Engineer: What is the target, and where does the binder sit?

Analyst: It is the iron-sulfur cluster insertion protein ErpA, or possibly one domain of it. The site spans several strands, nearby loops and part of a helix. All structures and changes in binding here come from a model's assessment of predicted interfaces, not from measurement.

Engineer: The target sequence is MNVVFTESAANQAKVILAGEGDDKLNVRCFIQGGGCSGFQYGFTLDSIKEDDWIFETNGAKLLIDPMSGVYFKDATIDYVNDPLKGSMFIINNPNAKSTCGCGSSAAF

Our starting reference, a 92-residue minibinder, is DRKRRWQQRQFDFDVKNFPSREELFNAALKEIERYLKSEGEDSPEILKDIRRQLKEEFERVYKENPDAPKMIRVFLIKDKKGVWRINVQPVN

A model of the two together, with the target as the first chain:
Amino acid sequence: MNVVFTESAANQAKVILAGEGDDKLNVRCFIQGGGCSGFQYGFTLDSIKEDDWIFETNGAKLLIDPMSGVYFKDATIDYVNDPLKGSMFIINNPNAKSTCGCGSSAAF
Amino acid sequence: DRKRRWQQRQFDFDVKNFPSREELFNAALKEIERYLKSEGEDSPEILKDIRRQLKEEFERVYKENPDAPKMIRVFLIKDKKGVWRINVQPVN
Repeated sequence: MNVVFTESAANQAKVILAGEGDDKLNVRCFIQGGGCSGFQYGFTLDSIKEDDWIFETNGAKLLIDPMSGVYFKDATIDYVNDPLKGSMFIINNPNAKSTCGCGSSAAF
Repeated sequence: DRKRRWQQRQFDFDVKNFPSREELFNAALKEIERYLKSEGEDSPEILKDIRRQLKEEFERVYKENPDAPKMIRVFLIKDKKGVWRINVQPVN
């Protein structure tokens, strides 16, 4: 299972976590379905759970639950900080080509 | 306002799957509003501001990409103060 957690993303994760004041939190990345658009990607702060996949870069941990992890093969979790385009985490997922129906964002 | 923890969502839309820019915008807005409702954050004030931000971001992206991108990524971000922000990025 190859997931790339870039140095840029790891460094930003440290910034976010430093602002929280809770040393048990890490960044969690996940896929969620259920809308007519299919799957969506999310980031939240969460504690480590028993079956988590953990990816570590520069001392920062990225948590992925096992159900989501199936969909993240060869994905890249990156962070962009651009004055013109904005600042956010970006998930580039080569496995996102499904056509699940309604013609919105659900193409894996 | 009970929990002001950072979070982010990313919604990816293949432009060719929508007959128009307006249909794509409406689909993106629908997904965002559904999410905000599931979080209990769908007050009229929040929804109005989110709709304004999404419209501004779509206008910017298409002005910068007159040939239309192949994919639109919509980012919904809640900062640690509990304020929601929209960002839209093209992918060619």

How do they meet?

Analyst: The binder's first strand pairs with the target's, Gln8 to Phe43 and Gln10 to Tyr41. Binder Trp6 lies among target Ile16, Phe43, Leu45 and Phe89. The binder's first helix reaches target Ser37, and its second and third strands cover target Met88.

Engineer: What do p.Lys80Arg and p.Asn87Asp do in the first round?

Analyst: The rank is essentially unchanged, so the reference stays. In a binder loop, Arg80 rests against target Gly19, which lysine only grazed. On the third strand, Asp87 keeps touching target Met88 but loses the hydrogen bond to target Lys85's backbone.

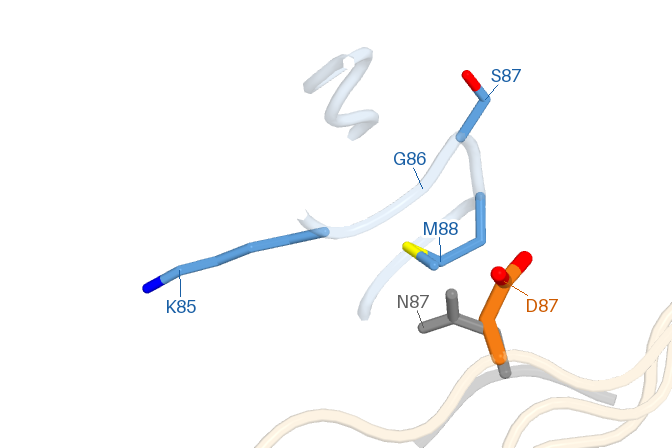
The p.Asn87Asp edit near target Lys85 and Met88, with the old side chain gray, the new one orange and target residues blue. Each close-up shows one of several predicted models, with close polar atoms joined by dashes; the text goes by what most predictions agree on, which may be fewer bonds.

Engineer: What about p.Gln8Glu with p.Arg73Trp?

Analyst: The pair ranks far lower, with no reliable binding mode predicted. Binder Gln8 lay against target Phe43, Met88 and Phe89, and second-strand Arg73 hydrogen-bonded to target Asn92. A charge in that greasy patch may be costly, but either edit could be responsible.

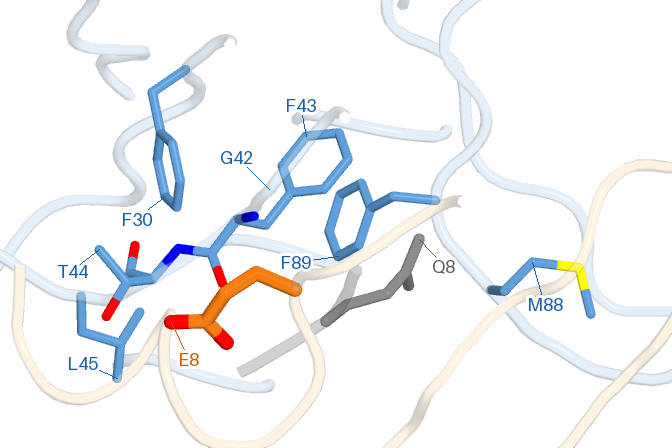
The p.Gln8Glu edit overlaid on the earlier pose, near target Phe43, Met88 and Phe89.

Engineer: And p.Asp12Val with p.Glu31Asp?

Analyst: The calculation favors them, and this becomes the reference. On the first strand, Val12 contacts target Phe39 and Tyr41, where aspartate only brushed Tyr41. In the helix, the shorter Asp31 gives up target Gln40 but hydrogen-bonds to target Ser37's side chain and the Cys36 and Ser37 backbones. Nonpolar cover for the rings and a closer grip on the loop could both help.

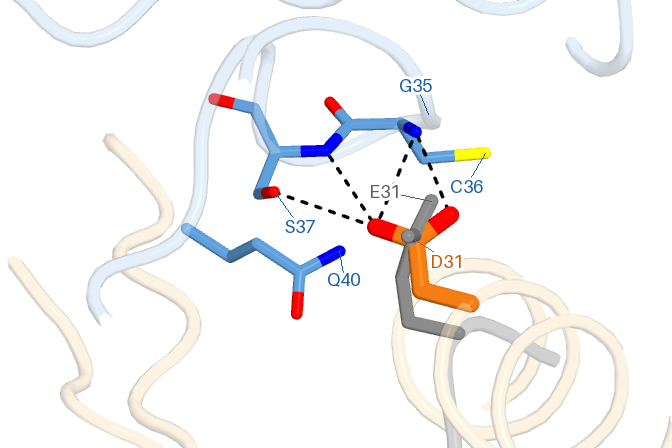
The p.Glu31Asp edit with target Gly35, Cys36, Ser37 and Gln40.

Engineer: How do p.Gln8Arg and p.Phe75Leu fare?

Analyst: They are strongly disfavored, and the model cannot place the binder with confidence. Arginine brings bulk and charge beside target Phe43 and Phe89, while leucine removes the second-strand ring that covered target Met88 and Ile90. Either could disturb the hydrophobic contact.

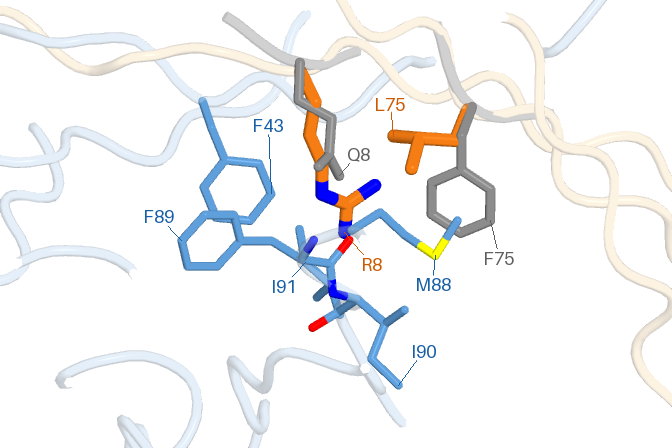
The p.Gln8Arg and p.Phe75Leu edits overlaid on the earlier pose, near target Phe43, Met88, Phe89 and Ile90.

Engineer: What comes of p.Gln10His and p.Val12Ala?

Analyst: The design ranks lower. Binder His10 preserves glutamine's backbone pairing and contact with target Tyr41. Ala12 no longer reaches target Phe39 or Tyr41, making lost nonpolar contact the likelier cause.

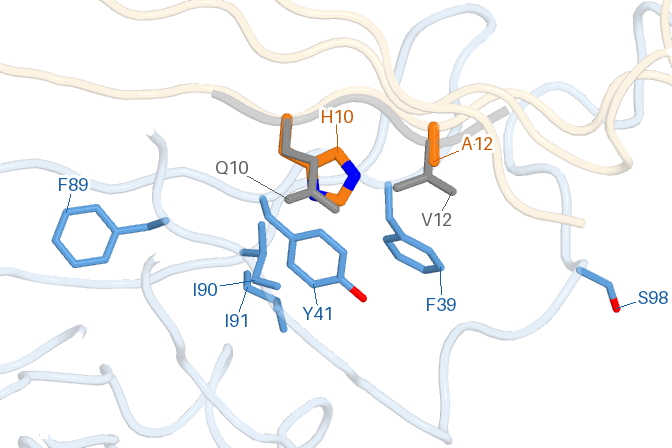
The p.Gln10His and p.Val12Ala edits near target Phe39 and Tyr41.

Engineer: Take p.Arg73Asn with p.Gln89Leu.

Analyst: This ranks higher and is the new reference. Binder Asn73 drops the bond to target Asn92, but third-strand Leu89 settles against target Lys85 and Met88, which glutamine only skimmed. Binder Arg85 also bonds to target Ser87's backbone. Leucine plausibly suits methionine and lysine's hydrocarbon stem, though its share is not isolated.

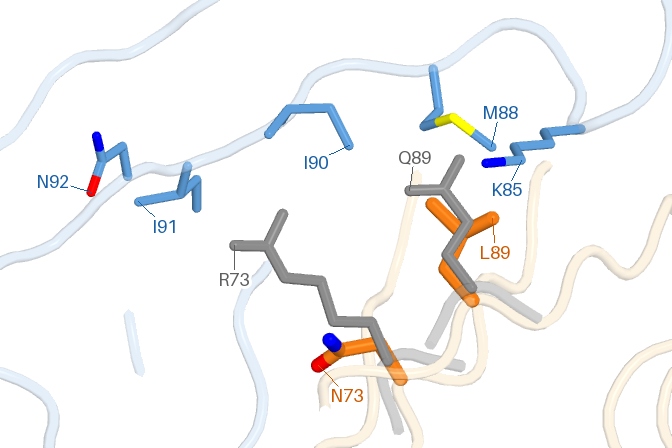
The p.Gln89Leu and p.Arg73Asn edits with target Lys85, Met88 and Asn92.

Engineer: What happens with p.Asn87Leu and p.Leu89Val?

Analyst: They are disfavored. Binder Leu87 still touches target Met88 but cannot hydrogen-bond to target Lys85, and the shorter Val89 hardly reaches either. Binder Phe75 also loses target Ile90. Since Asp87 gave up the same bond without evident cost, shortening position 89 seems the likelier problem.

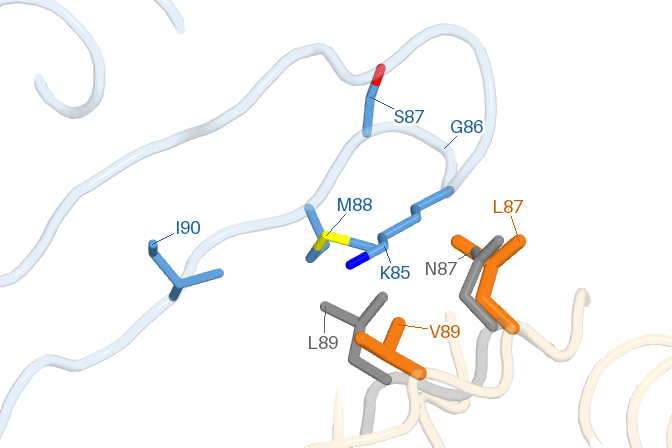
The p.Asn87Leu and p.Leu89Val edits near target Lys85, Met88 and Ile90.

Engineer: And a round with p.Lys16Asn and p.Met71Ile?

Analyst: It ranks level with the reference, which stays. Binder loop position 16 has no lasting target contact either way, and second-strand Ile71 loses only a glancing touch on target Ser98. Both appear peripheral.

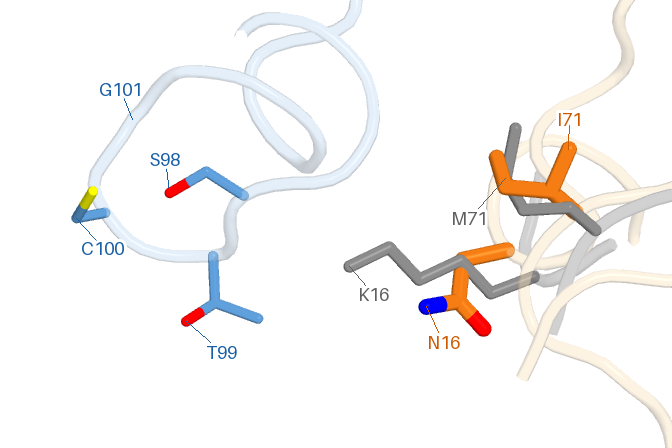
The p.Met71Ile and p.Lys16Asn edits, shown with target Ser98 through Gly101.

Engineer: What does p.Val12Trp do alone?

Analyst: It ranks lower. Tryptophan keeps target Phe39 but leaves Tyr41 and reaches toward Ala96 and Lys97. Together with the alanine variant, this suggests that binder position 12 needs a side chain sized to meet both rings.

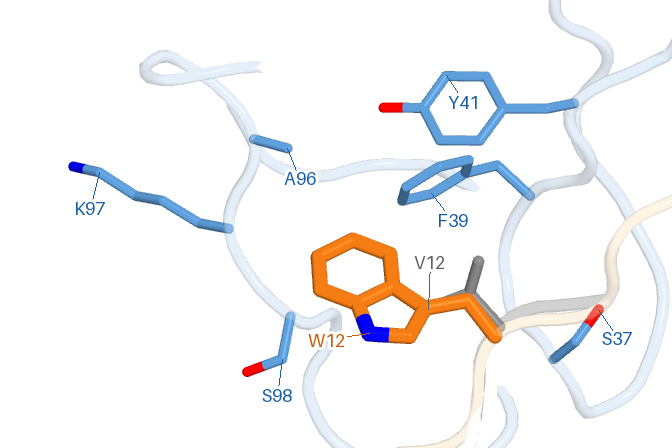
The p.Val12Trp edit among target Phe39, Tyr41, Ala96 and Lys97.

Engineer: How about p.Gln8Tyr and p.Asn17Asp?

Analyst: The calculation strongly disfavors them. Binder Tyr8 keeps glutamine's hydrogen bonds and adds contact with target Met88, while loop residue 17 goes from no stable contact to grazing target Ser98. Binder Arg9 and Arg85 lose bonds to target Gln40 and Ser87, but the contacts do not explain so large a drop.

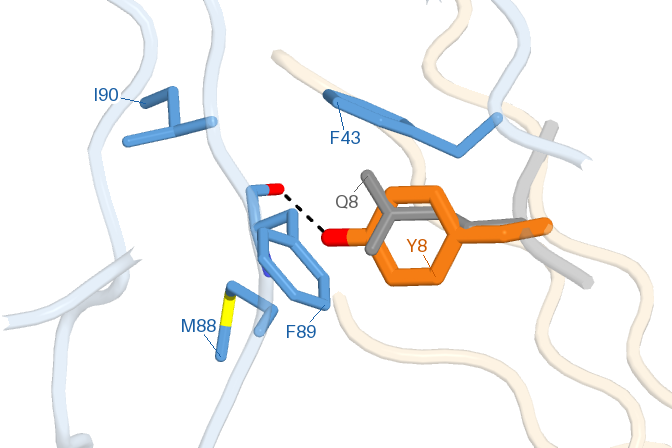
The p.Gln8Tyr edit beside target Phe43, Met88 and Phe89.

Engineer: And p.Ala27Gly?

Analyst: The rank scarcely moves, and the edit is not kept. Removing this methyl from the binder's helix loosens contact with target Cys36, but binder Phe18 now meets that cysteine, perhaps compensating.

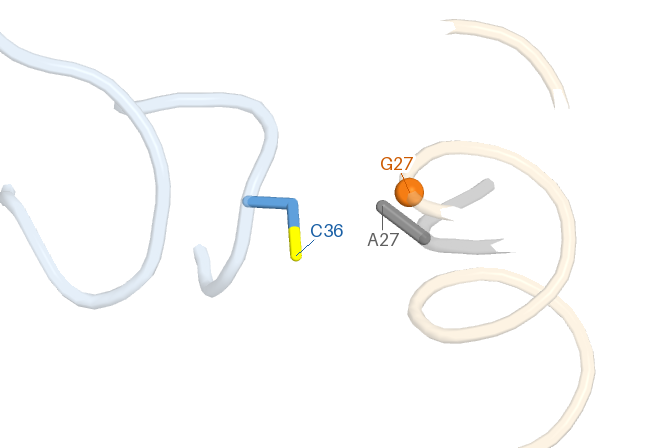
The p.Ala27Gly edit beside target Cys36.

Engineer: Where do p.Gln8Asp and p.Asn17Leu land?

Analyst: They rank much lower. Binder Asp8 loses the hydrogen bonds to target Phe43 and Phe89, although Leu17 gains contact with target Thr99 and Cys100. A short, charged side chain probably fits poorly at position 8. Every replacement of Gln8 so far accompanies a large drop, though always alongside another edit.

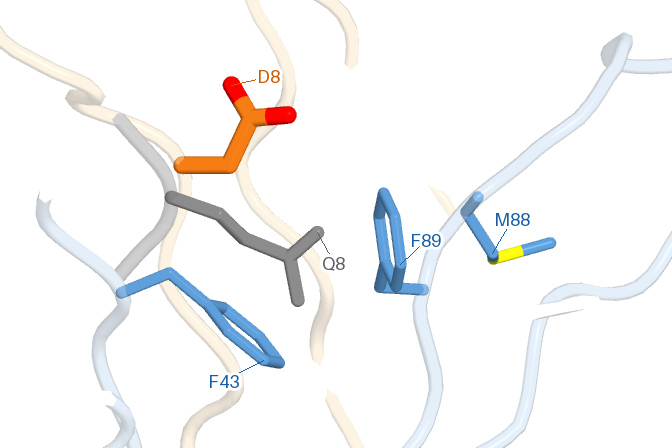
The p.Gln8Asp edit near target Phe43, Met88 and Phe89.

Engineer: What of p.Ala27Met with p.Lys30Met?

Analyst: The calculation is about indifferent, so the reference holds. In the binder's helix, Met27 touches target Cys36 as alanine did, and Met30 loses lysine's faint contact with it. Binder Phe13 and Asp31 lose some contact with that loop, so the added bulk brings no evident benefit.

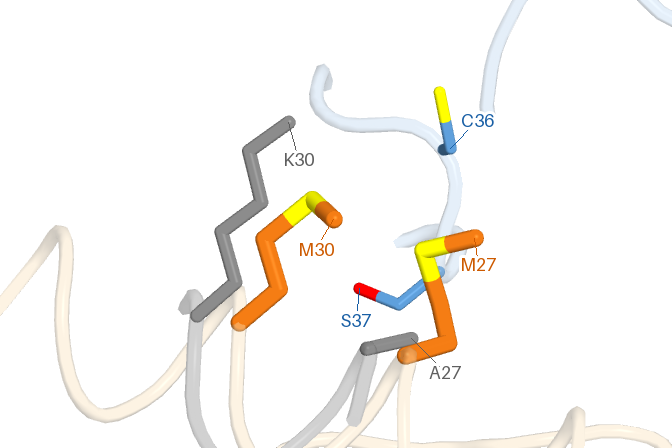
The p.Ala27Met and p.Lys30Met edits near target Cys36 and Ser37.

Engineer: What does p.Arg5Leu do?

Analyst: It ranks far lower, and no dependable pose emerges. This binder loop arginine rests against target Leu25 in the reference and forms a salt bridge with target Glu20 in the starting model. Leucine cannot pair with that acid, so the loss of charge or reach may matter.

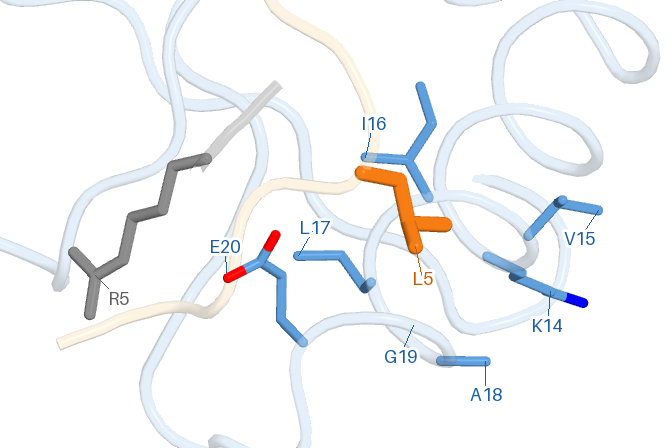
The p.Arg5Leu edit overlaid on the earlier pose, near target Ile16 and Glu20.

Engineer: And p.Gln10Ile?

Analyst: It is favored and becomes the reference. Binder Ile10 retains the pairing and contact with target Tyr41 and adds target Ile91, while binder Asn17 picks up target Gly103. Isoleucine is nonpolar and well suited to strands, which probably helps between those hydrophobic neighbors.

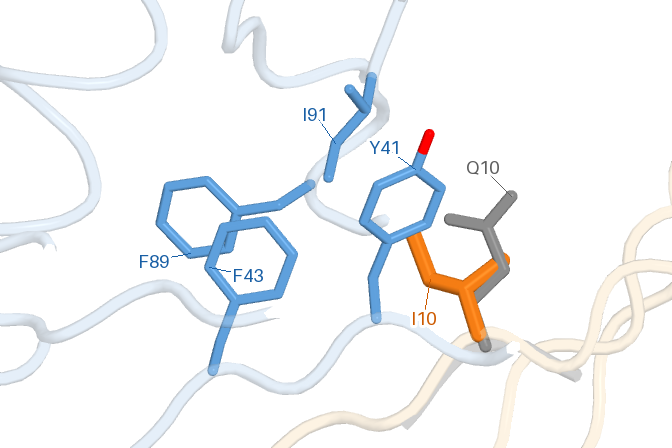
The p.Gln10Ile edit with target Tyr41 and Ile91.

Engineer: How does p.Arg5Trp with p.Arg85Asn compare?

Analyst: It is heavily disfavored, and the binder adopts a different pose. Its Trp5 has no lasting contact, where arginine met target Glu20 and Leu45. Its third-strand Asn85 loses the bond to target Ser87. This fits a need for Arg5, though both edits may contribute.

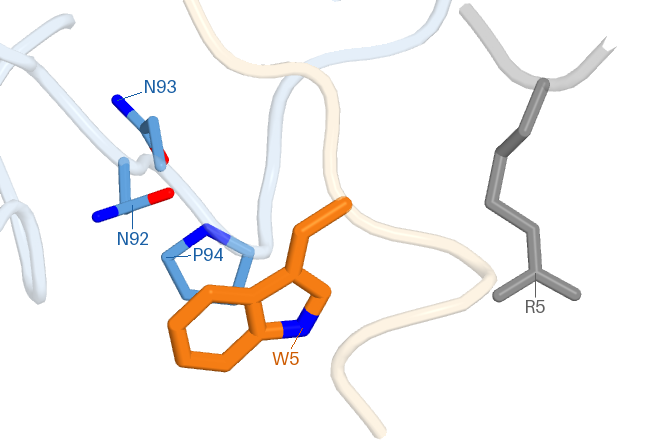
The p.Arg5Trp edit with the old binder overlaid on the new pose, near target Asn92, Asn93 and Pro94.

Engineer: What about p.Gln7Leu and p.Arg9Thr?

Analyst: Together they rank lower. On the first strand, Leu7 goes from glutamine's marginal contact to lying against target Ile16, Phe43 and Leu45, which binder Trp6 loses. Thr9 touches target Gln40 but lacks arginine's hydrogen bonds to target Gln32 and Gln40 and its contact with Phe30. The new contacts seem to replace old ones without covering the losses.

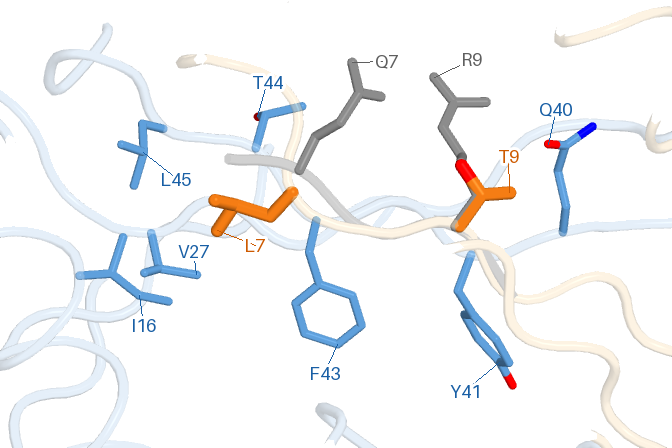
The p.Gln7Leu and p.Arg9Thr edits with target Ile16, Gln40, Phe43 and Leu45.

Engineer: And p.Phe13Leu with p.Phe18Val?

Analyst: They rank far lower, with no trustworthy placement. The binder's first-strand Phe13 lay against target Cys36 and Ser37, and loop residue Phe18 grazed Cys36. Losing both rings might weaken that contact or the binder's own fold.

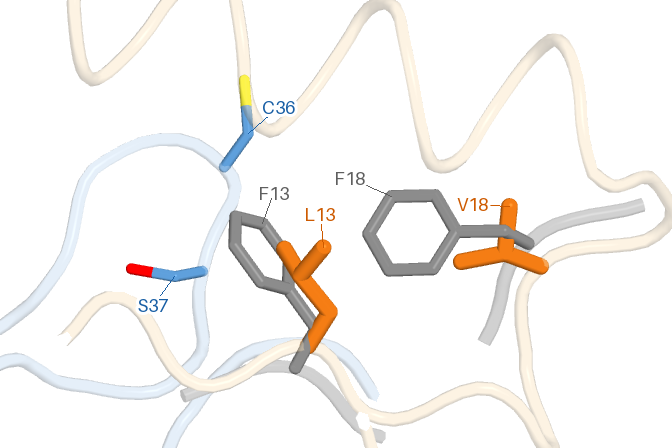
The p.Phe13Leu and p.Phe18Val edits overlaid on the earlier pose, beside target Cys36 and Ser37.

Engineer: What do p.Arg9Glu and p.Phe18Tyr give?

Analyst: The pair is disfavored, and the pose shifts. Binder Tyr18 gains a hydrogen bond to target Cys36's backbone. Glu9 still bonds to target Gln40 but loses Gln32 and Phe30. As with threonine, arginine's reach may be what is missing.

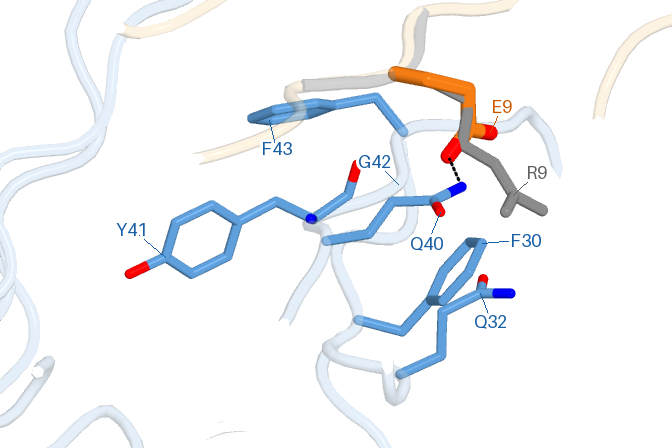
The p.Arg9Glu edit near target Phe30, Gln32 and Gln40.

Engineer: Which design is best overall?

Analyst: It carries p.Gln10Ile, p.Asp12Val, p.Glu31Asp, p.Arg73Asn and p.Gln89Leu, and ranks far higher than the start, with a confidently predicted interface. Its sequence is DRKRRWQQRIFVFDVKNFPSREELFNAALKDIERYLKSEGEDSPEILKDIRRQLKEEFERVYKENPDAPKMINVFLIKDKKGVWRINVLPVN

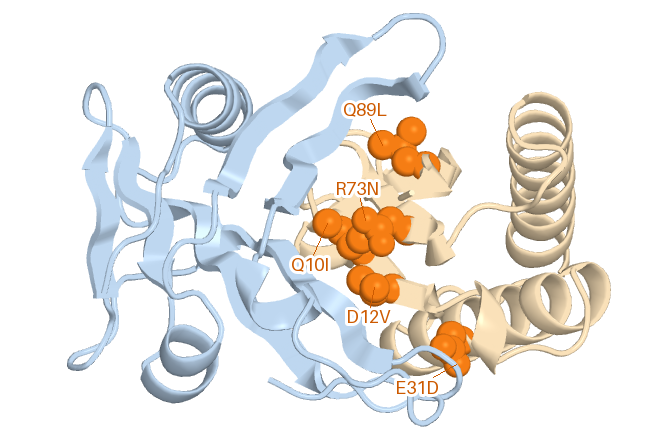
The final complex, with the target pale blue, the binder pale orange and side chains that differ from the start as orange spheres.

Engineer: So what does this target want from a binder?

Analyst: The predictions favor a strand paired along target Gly38 to Phe43, with medium-sized branched side chains, Ile10 and Val12, against target Phe39, Tyr41 and Ile91. Around these, they favor keeping binder Arg5 near target Glu20, Trp6 in the hydrophobic patch, neutral Gln8 by target Phe89, and long Arg9 reaching target Gln32 and Gln40. Binder Phe13 and the short acid Asp31 hold the target's Cys36 loop, while Phe75 and Leu89 cover target Met88, though the evidence for these comes from paired edits.

The predictions argue against hydrophobic replacements for binder Arg5, charge or bulk at 8, shorter residues at 9 or 89, and very small or very large ones at 12. Extra hydrophobic surface seems to help where it fits without displacing existing contacts.